# A nanobody against a DUF6916 domain-containing protein

The target was a DUF6916 domain-containing protein from Stakelama pacifica.

Target sequence: MPEVQDYARAADQVFDVLLGDSSIAMTLVEIDKLSPHPGAMREAFSLIFRSESQLVLPQRTYSMRNRSIENAEPVGVFLVPIGRDAKGVRYQAVFN

Starting nanobody, numbered sequentially along the chain: QVQLVESGGGVVQPGRSLRLSCAASGSTFSIYDMGWYRQAPGKQRELVASIVVEDGSTNYADSVKGRFTISRDNSKNTMYLQMNSLKPEDTAVYYCYAYVAEEPSPDIERLKAYWGQGTQVTVSS

Predicted structure:
């Protein structure tokens, strides 16, 4: 399972969401880390991604590849669309 | 929220110098990294220079090494990009960024990059 340190980076990272023969680029724009509480095995956190495409992807698990890492292996990420505006669509992934 | 304000852009002849400034302001936050990206028309945004706040280490794009210098002053919330020996290829909109930790609530630490509006640098005869 991904850990928050796998995503904590300087500057925005770009991921490719794999859709069979095509892909949609998404930028990781925000990481929220929940403060640890007694008994927690690891930090809970959420990631906010933004796509510039006006296509709204349905809520489901997608294969995502970090474009910023050479030869990155795709990782399954459950994405929930949380808003659309003139600049595209935002999605949330939560990790407990 | 953090706001970044760039200044110092303009039109200059090749071989001249410019100094860009980026001031960060806002409510409670800690800056981890700051830097400059640039974007020329029709090109992807590229890193120009960055500085790690904790230890002052710097990184530069190969195209600007030896000509550009990134620095921060003792206030720690303003950074500069000294651009010497400017070339037409340096023409672009320059954006400052800061990678920041915020506390939007007592339970949450938010890691986020903030970007300025951009300042135009044009190098032409």
């Amino acid at each position: 399972m991904p850990e928050v340190q796998d995503y904590a980076r300087a500057a925005d990272q770009v991921f490719d969401v794999l859709l069979g023969d095509s892909s949609i680029a998404m930028t990781l724009v925000e990481i929220d880390k929940l403060s640890p509480h007694p008994g927690a095995m690891r930090e809970a956190f959420s990631l906010i991604f933004r796509s510039e495409s006006q296509l709204v992807l349905p809520q489901r698990t997608y294969s995502m590849r970090n474009r910023s890492i050479e030869n990155a292996e795709p990782v399954g990420v459950f994405l929930v669309p949380i808003g659309r505006d003139a600049k595209g669509v935002r999605y949330q992934a939560v990790f407990n | 929220q953090v706001q970044l304000v760039e200044s110092g852009g303009g039109v200059v002849q090749p071989g001249r110098s410019l100094r860009l400034s980026c001031a960060a302001s806002g409510s409670t936050f800690s800056i981890y990294d700051m830097g400059w990206y640039r974007q020329a028309p029709g090109k992807q945004r590229e890193l120009v220079a960055s500085i790690v706040v904790e230890d002052g280490s710097t990184n530069y794009a190969d195209s600007v090494k030896g000509r550009f210098t990134i620095s921060r002053d003792n206030s720690k919330n303003t950074m500069y990009l000294q651009m010497n020996s400017l070339k037409p290829e340096d023409t672009a909109v320059y954006y400052c960024y800061a990678y920041v930790a915020e506390e939007p609530s007592p339970d949450i630490e938010r890691l986020k990059a903030y970007w300025g509006q951009g300042t135009q640098v044009t190098v032409s005869s």

All structures, and all gains or losses in binding, were computed rather than measured.

## CDR3 along the target's strand and helix

Step 1 changed binder isoleucine 108 to leucine and glutamate 109 to aspartate. Predicted binding was far weaker than for the starting design, which served as the first template. Ile108 had rested against target Asp32 and Leu34, while Glu109 had held target Lys33 through a backbone hydrogen bond and a salt bridge. Both substitutions preserved chemical character, suggesting that shape or reach mattered, but the variant had no reliable placement on the target to show how.

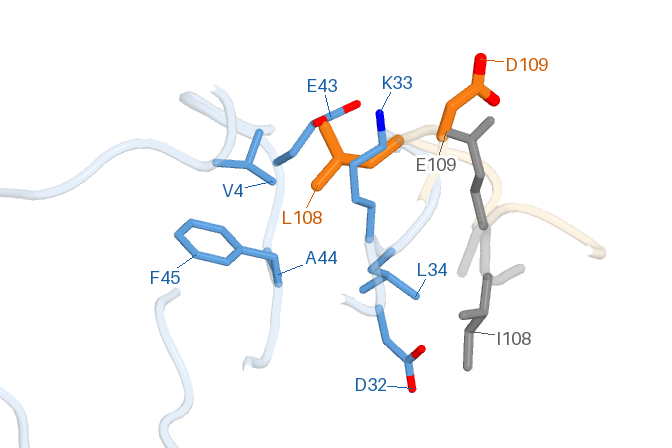
Isoleucine 108 to leucine and glutamate 109 to aspartate, overlaid on the template's pose near target Asp32, Lys33 and Leu34, with old side chains gray, new ones orange and target residues blue. In every panel, a dashed line is a polar contact in that particular model; the discussion ignores those that don't recur across predictions.

Step 2 combined aspartate 33 to glutamate, aspartate 107 to glycine and isoleucine 108 to valine, and was strongly disfavored by the calculation. Binder Asp33 had made no lasting contact, and Asp107 had bonded to target Ser35 through its backbone, which glycine could also do. The smaller valine may have covered target Asp32 and Leu34 less well, although the modelled complex was too uncertain to confirm this.

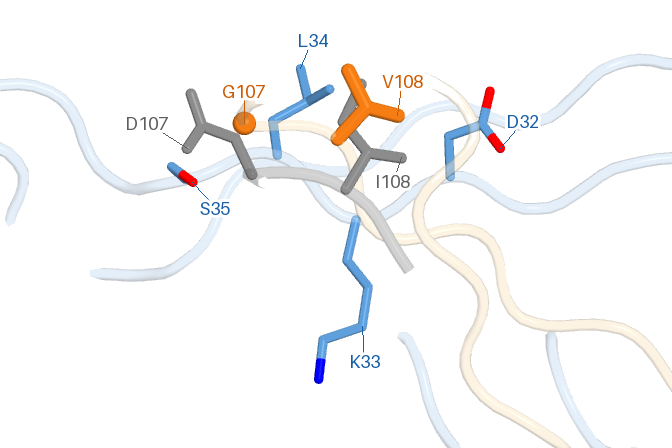
Isoleucine 108 to valine and aspartate 107 to glycine beside target Asp32 through Ser35.

In step 3, aspartate 33 to glutamate, tyrosine 99 to histidine and leucine 111 to arginine gave much lower predicted affinity. Binder Tyr99 had lain against target Arg9 and Ala10, and Leu111 against target Ile31 and Lys33. No dependable arrangement emerged. Replacing a hydrophobic side chain with a positive one beside the target's lysine was one plausible cause.

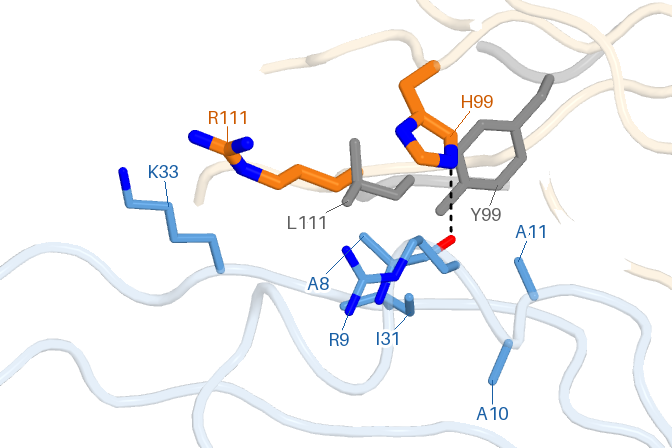
Leucine 111 to arginine and tyrosine 99 to histidine near target Arg9, Ala10, Ile31 and Lys33.

Step 4 took aspartate 33 to glutamate, tyrosine 99 to arginine and isoleucine 108 to leucine. The set was predicted to diminish binding sharply. It removed the tyrosine that had hydrogen-bonded to the backbone of target Arg9 and potentially put a like charge beside that residue. The new contacts could not be established, so repulsion remained a guess.

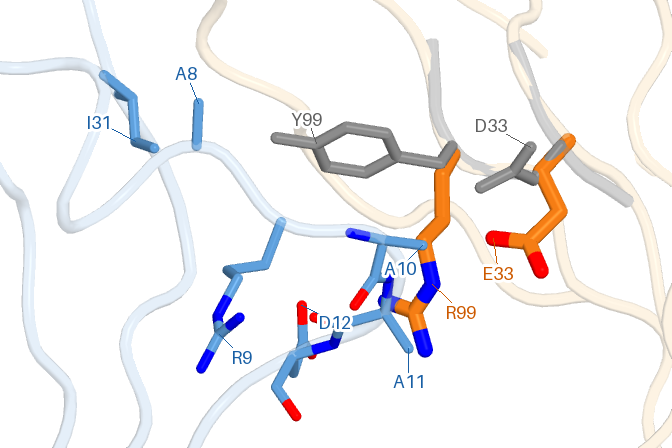
Tyrosine 99 to arginine and aspartate 33 to glutamate, overlaid on the template's pose near target Arg9 and Asp12.

Step 5 paired tyrosine 99 to alanine with isoleucine 108 to glutamate, and predicted binding was much weaker. Alanine offered little to replace the ring against target Arg9 and Ala10, while glutamate brought negative charge to a position facing target Asp32. Either could have contributed to the lack of a well-defined complex.

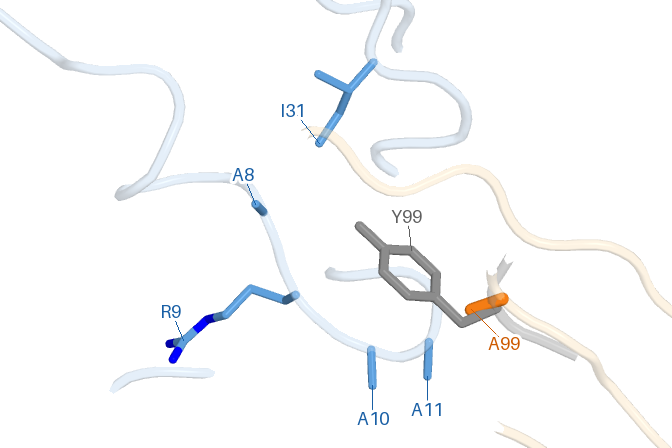
Tyrosine 99 to alanine, overlaid on the template's pose near target Ala8 through Ala11.

Step 6 changed aspartate 33 to glutamate, aspartate 107 to glutamate and leucine 111 to threonine. The calculation heavily disfavored the combination and left its placement unresolved. Threonine, shorter and more polar than leucine, probably could not reproduce the packing against target Ile31 and Lys33, though its effect was not separated from the others.

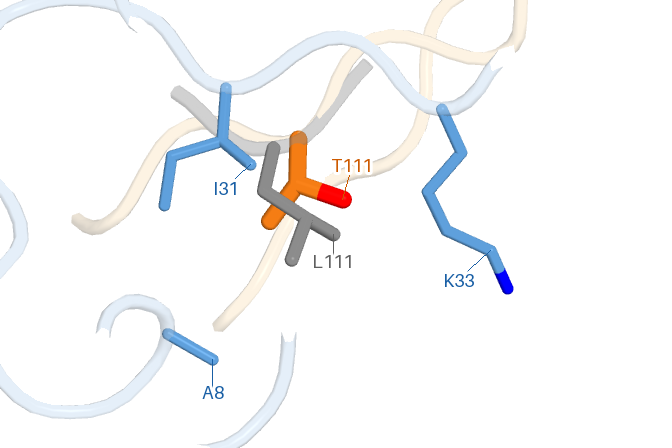
Leucine 111 to threonine among target Ala8, Ile31 and Lys33.

With aspartate 107 to serine, leucine 111 to tyrosine and lysine 112 to leucine, step 7 had far lower predicted affinity. Binder Lys112 had only grazed target Val29 and Glu30, and Asp107 had interacted through its backbone. A ring too bulky for the space Leu111 occupied was therefore a reasonable suspicion, but there was no trustworthy structure to test it against.

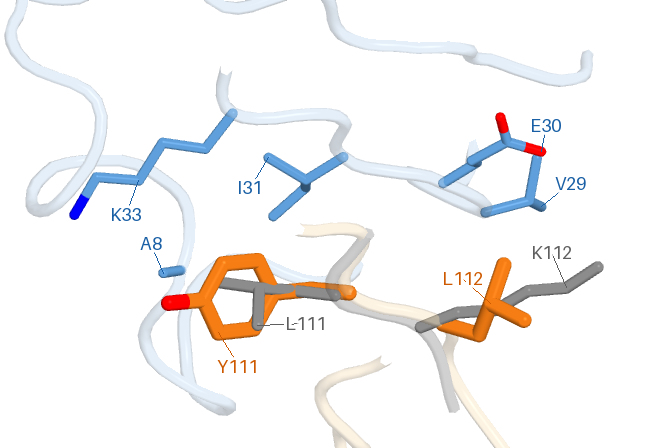
Leucine 111 to tyrosine and lysine 112 to leucine near target Val29, Glu30, Ile31 and Lys33.

Step 8 changed tyrosine 99 to isoleucine and alanine 113 to leucine. Predicted binding was stronger, and this variant became the template. Ile99 gave up the tyrosine's hydrogen bond and packed against Gln5 and Ala8 of the target helix. Leu113 settled against target Arg9 and Ala11, where alanine had made only glancing contacts.

The binder also shifted. Its Trp115 lost a hydrogen bond to target Asp12, its Tyr32 gained packing and a hydrogen bond with target Lys33, and its Tyr97 met target Arg9. Better nonpolar coverage of the helix likely outweighed the lost bonds, with the credit belonging to the pair.

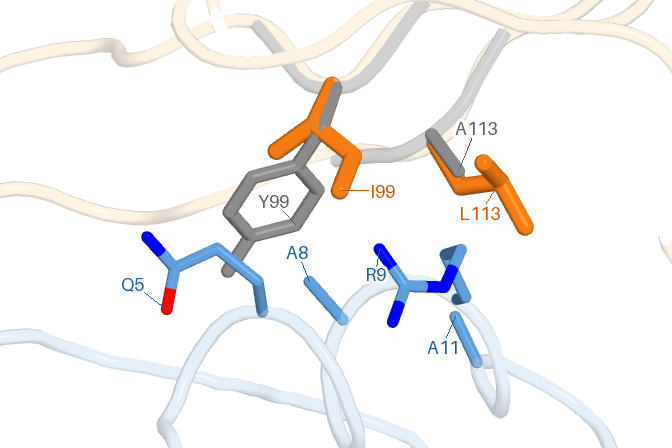
Tyrosine 99 to isoleucine and alanine 113 to leucine near target Gln5, Ala8, Arg9 and Ala11, with the old binder overlaid on the new pose.

Step 9 returned isoleucine 99 to tyrosine and added proline 106 to leucine and aspartate 107 to asparagine. Predicted affinity fell far below that of the new template. Binder Pro106 had merely brushed target Pro36, and Asp107 had also been loosely engaged. Tyrosine may have fitted poorly against target Gln5 and Ala8 in the shifted arrangement, or losing proline may have loosened the loop; the variant's geometry was too doubtful to decide.

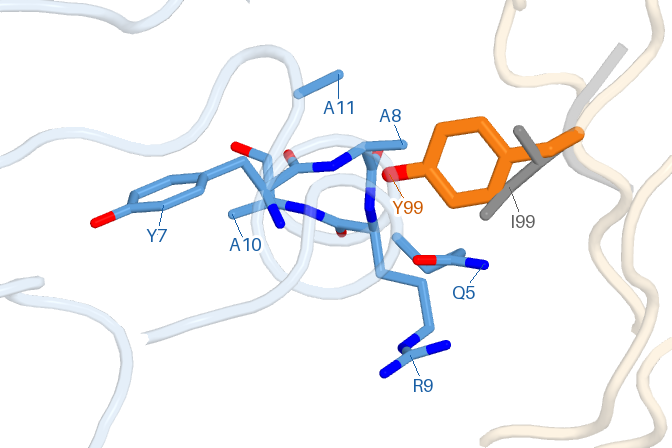
Isoleucine 99 to tyrosine, overlaid on the template's pose near target Gln5, Ala8 and Arg9.

## CDR3 at the strand's acidic side chains

Step 10 introduced aspartate 107 to tryptophan, arginine 110 to histidine and leucine 111 to tyrosine, which together were predicted to diminish binding greatly. Binder Arg110 had formed salt bridges with target Glu30 and Asp32, and Leu111 had nestled among target Val4, Ala8, Ile31 and Lys33. A mostly neutral histidine and a bulky tyrosine seemed ill suited to those roles, and no clear binding mode remained.

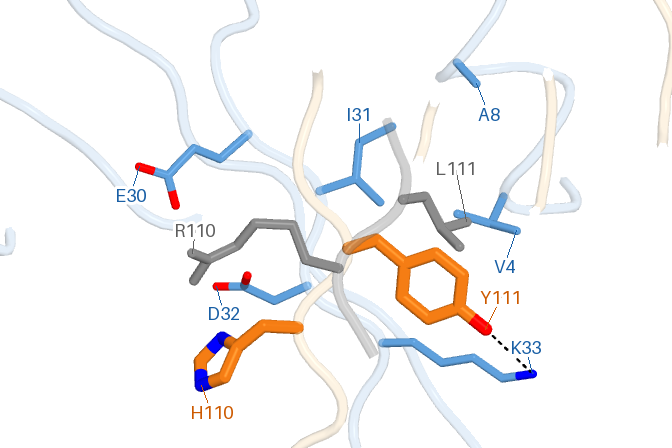
Leucine 111 to tyrosine and arginine 110 to histidine near target Val4, Ala8 and Glu30 through Lys33.

Step 11 changed glutamate 109 to leucine and arginine 110 to lysine. Predicted binding was far weaker, with the binder's position uncertain. Lysine kept the charge but lacked arginine's broad guanidinium group, which may have been needed to span target Glu30 and Asp32. Glu109 had made only a backbone bond to target Lys33 in this template, yet losing its negative charge could also have mattered.

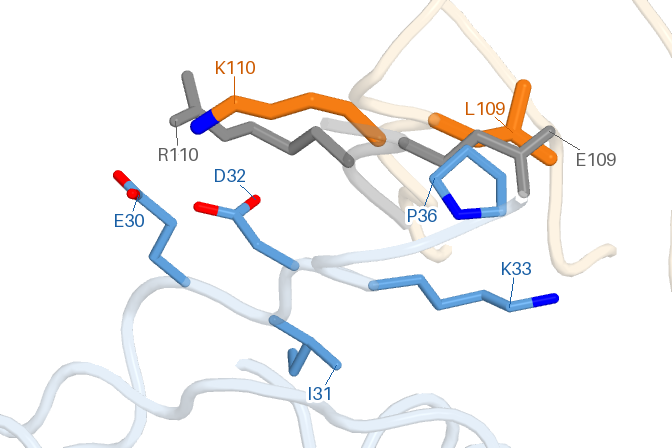
Arginine 110 to lysine and glutamate 109 to leucine, overlaid on the template's pose near target Glu30, Asp32 and Lys33.

In step 12, isoleucine 99 to aspartate, isoleucine 108 to glutamate and arginine 110 to glutamine were strongly disfavored by the calculation. Acids replaced the hydrophobic side chains that had met target Gln5, Ala8 and Asp32, and the positive partner of target Glu30 and Asp32 disappeared. No convincing complex formed in the model, consistent with poorer packing and mismatched charge.

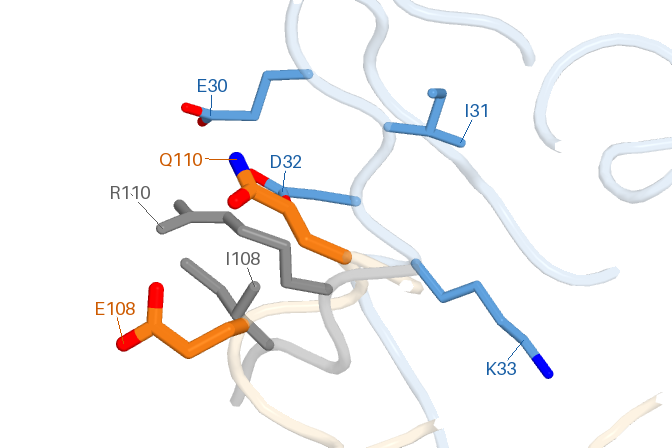
Arginine 110 to glutamine and isoleucine 108 to glutamate, overlaid on the template's pose near target Glu30 and Asp32.

## CDR1, CDR2 and CDR3 around the helix and strand

Step 13 changed aspartate 33 to lysine and isoleucine 108 to glutamate, and predicted affinity was lower. In this template binder Asp33 had a salt bridge with target Arg9. The new lysine instead bridged to target Asp12 and hydrogen-bonded to the backbone of Arg9, while Glu108 put a like charge near target Asp32, where isoleucine had packed.

The binder moved, gaining hydrogen bonds from Tyr37 and Tyr97 to target Asp12 but losing the contacts of Tyr32 with target Lys33 and of Tyr97 with target Arg9. The new bonds apparently did not repay those losses and the repulsion.

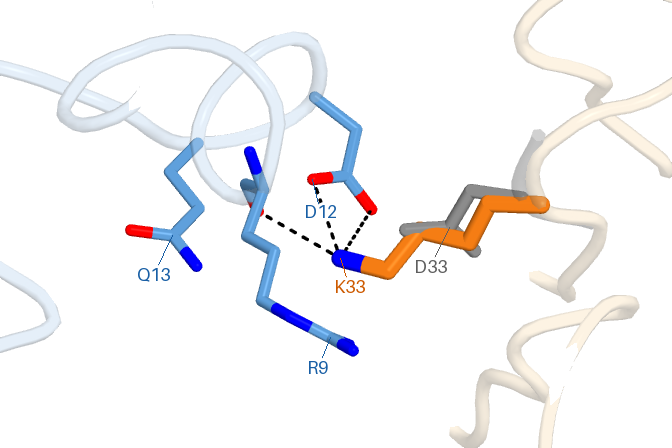
Aspartate 33 to lysine near target Arg9, Asp12 and Gln13, with the old binder overlaid on the new pose.

Step 14 combined tyrosine 32 to phenylalanine with serine 57 to arginine. The pair was predicted to boost binding, and both substitutions entered the template. Without the hydroxyl, Phe32 lost the hydrogen bond to target Lys33, but it still lay against that residue and now also met target Val4 and Gln5. Arg57 formed a salt bridge with target Glu3, where serine had lacked a stable partner, and framework Leu47 gained packing against target Arg9. The gain could have come from broader packing, the new charge pair or both.

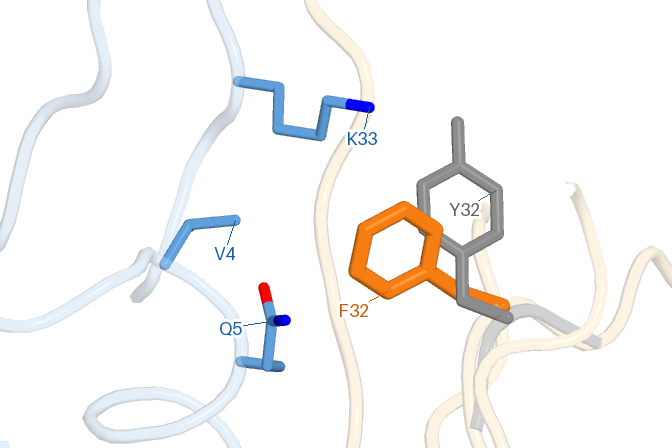
Tyrosine 32 to phenylalanine beside target Val4, Gln5 and Lys33.

Step 15 took arginine 57 to leucine, aspartate 107 to lysine and arginine 110 to tyrosine. Predicted binding was much weaker. Asp107 had bonded to target Ser35 through its backbone, whereas the arginines had paired with target Glu3, Glu30 and Asp32. Leaving those acids without their partners was the likelier explanation, although the variant could not be positioned with any certainty.

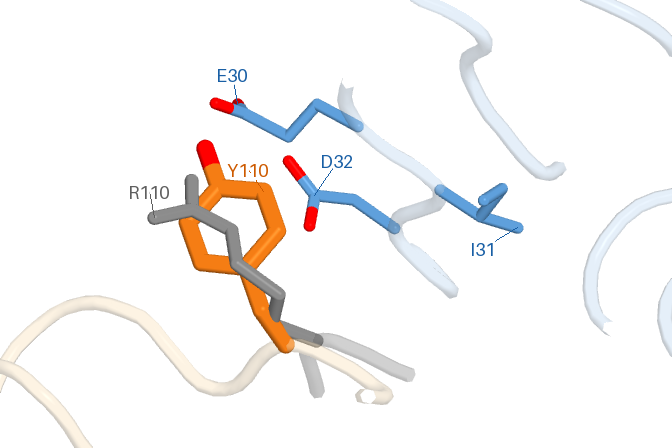
Arginine 110 to tyrosine, overlaid on the template's pose near target Glu30, Ile31 and Asp32.

Step 16 changed isoleucine 108 to valine and glutamate 109 to aspartate, giving far lower predicted affinity. Ile108 had leaned on target Asp32, and Glu109 had both packed against and salt-bridged to target Lys33. Shortening these neighbors together may have loosened the hold on the strand, but no reliable structure explained so large an effect.

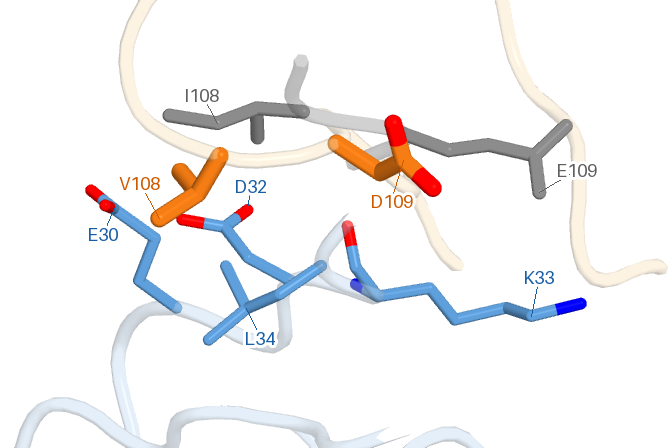
Glutamate 109 to aspartate and isoleucine 108 to valine, overlaid on the template's pose near target Asp32, Lys33 and Leu34.

In step 17, arginine 57 to serine, glutamate 109 to aspartate and leucine 113 to proline were predicted to diminish binding markedly. Ser57 lost the salt bridge to target Glu3. Asp109 retained the backbone bond to target Lys33 but neither the packing nor the salt bridge, and Pro113 touched target Ala11 without reaching Arg9. These losses probably added up.

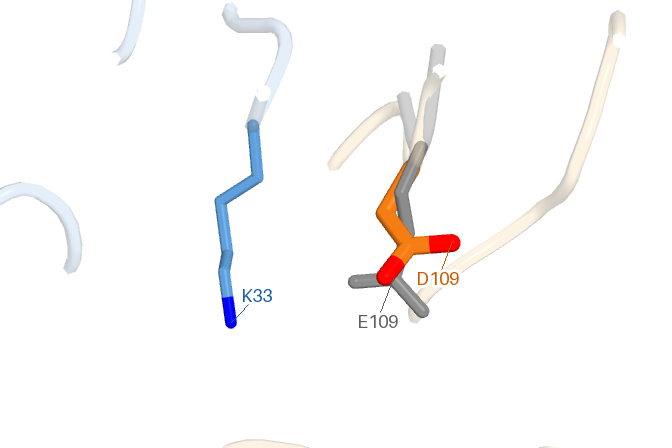
Glutamate 109 to aspartate beside target Lys33.

Step 18 paired aspartate 33 to glutamate with glutamate 54 to alanine, and the calculation disfavored it. Binder Glu33 kept the salt bridge to target Arg9, and position 54 had no persistent contact before or after. The contacts did not explain the result.

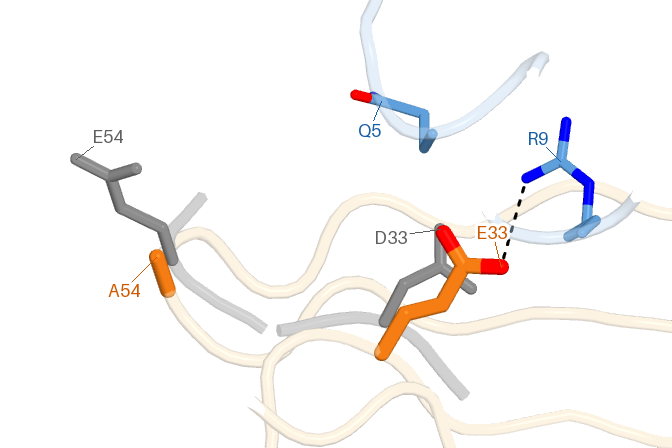
Aspartate 33 to glutamate and glutamate 54 to alanine, shown with target Gln5 and Arg9.

Step 19 changed proline 104 to isoleucine, aspartate 107 to glycine and glutamate 109 to aspartate. Predicted affinity was higher, and all three were kept. Ile104 lightly touched target Asp32, where proline had made no regular contact. Gly107 preserved the backbone pairing with target Ser35 but lost a further hydrogen bond to it, and Asp109 held the backbone bond and salt bridge to target Lys33 without the packing. Binder Glu54 also came near the like-charged target Glu43.

These contacts offered no clear reason for the gain. Removing a proline and adding a glycine may have let the loop settle differently. The glycine and the aspartate had each appeared in disfavored combinations, so their value seemed to depend on the surrounding sequence.

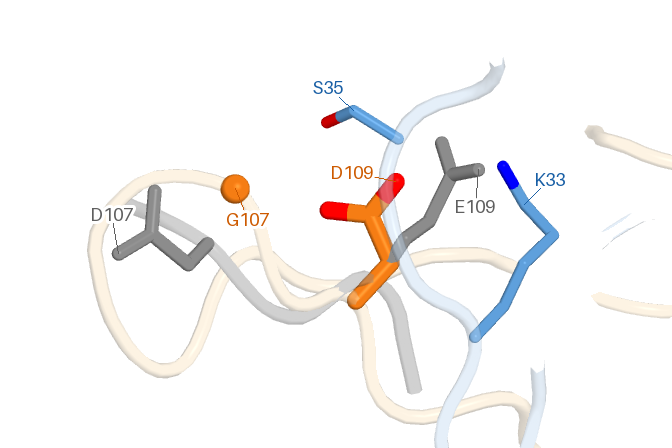
Glutamate 109 to aspartate and aspartate 107 to glycine beside target Lys33 and Ser35.

## The whole interface

The design from step 19 was the best overall, with far stronger predicted binding than the start and a confidently modelled interface. It carried Ile99 and Leu113 from step 8, Phe32 and Arg57 from step 14, and Ile104, Gly107 and Asp109 from step 19.

Final sequence: QVQLVESGGGVVQPGRSLRLSCAASGSTFSIFDMGWYRQAPGKQRELVASIVVEDGRTNYADSVKGRFTISRDNSKNTMYLQMNSLKPEDTAVYYCYAIVAEEISPGIDRLKLYWGQGTQVTVSS

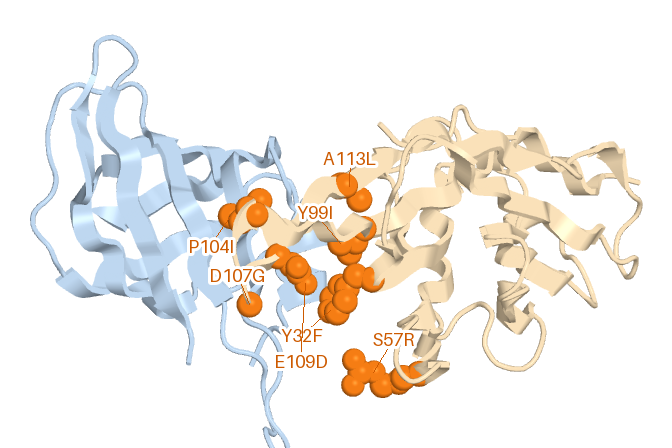
The final complex, with the target pale blue, the binder pale orange and side chains that differ from the start as orange spheres.

Along the target strand, the predictions favored a CDR3 whose backbone at positions 107, 109 and 111 paired with target Ser35, Lys33 and Ile31. The preferred side chains were isoleucine at 108 against target Asp32 and Leu34, an acid at 109 for target Lys33, arginine at 110 for target Glu30 and Asp32, and leucine at 111 between strand and helix.

On the helix, they favored hydrophobic residues at binder positions 32, 99 and 113, covering target Val4, Gln5, Ala8, Arg9 and the adjoining Ala11. Complementary charges flanked this patch, with binder Asp33 meeting target Arg9 and binder Arg57 meeting target Glu3. Binder Tyr37, Leu47 and Tyr97 completed the packing around target Arg9.

The predictions argued against an acid at binder position 108 and against small or charged residues at 99. Every variant that replaced Ile108, Arg110 or Leu111 was disfavored, even when the replacement was chemically similar. Because no substitution was tested alone, these were preferences among combinations, and the favored combinations kept that core while extending contact over the helix or adjusting the loop around it.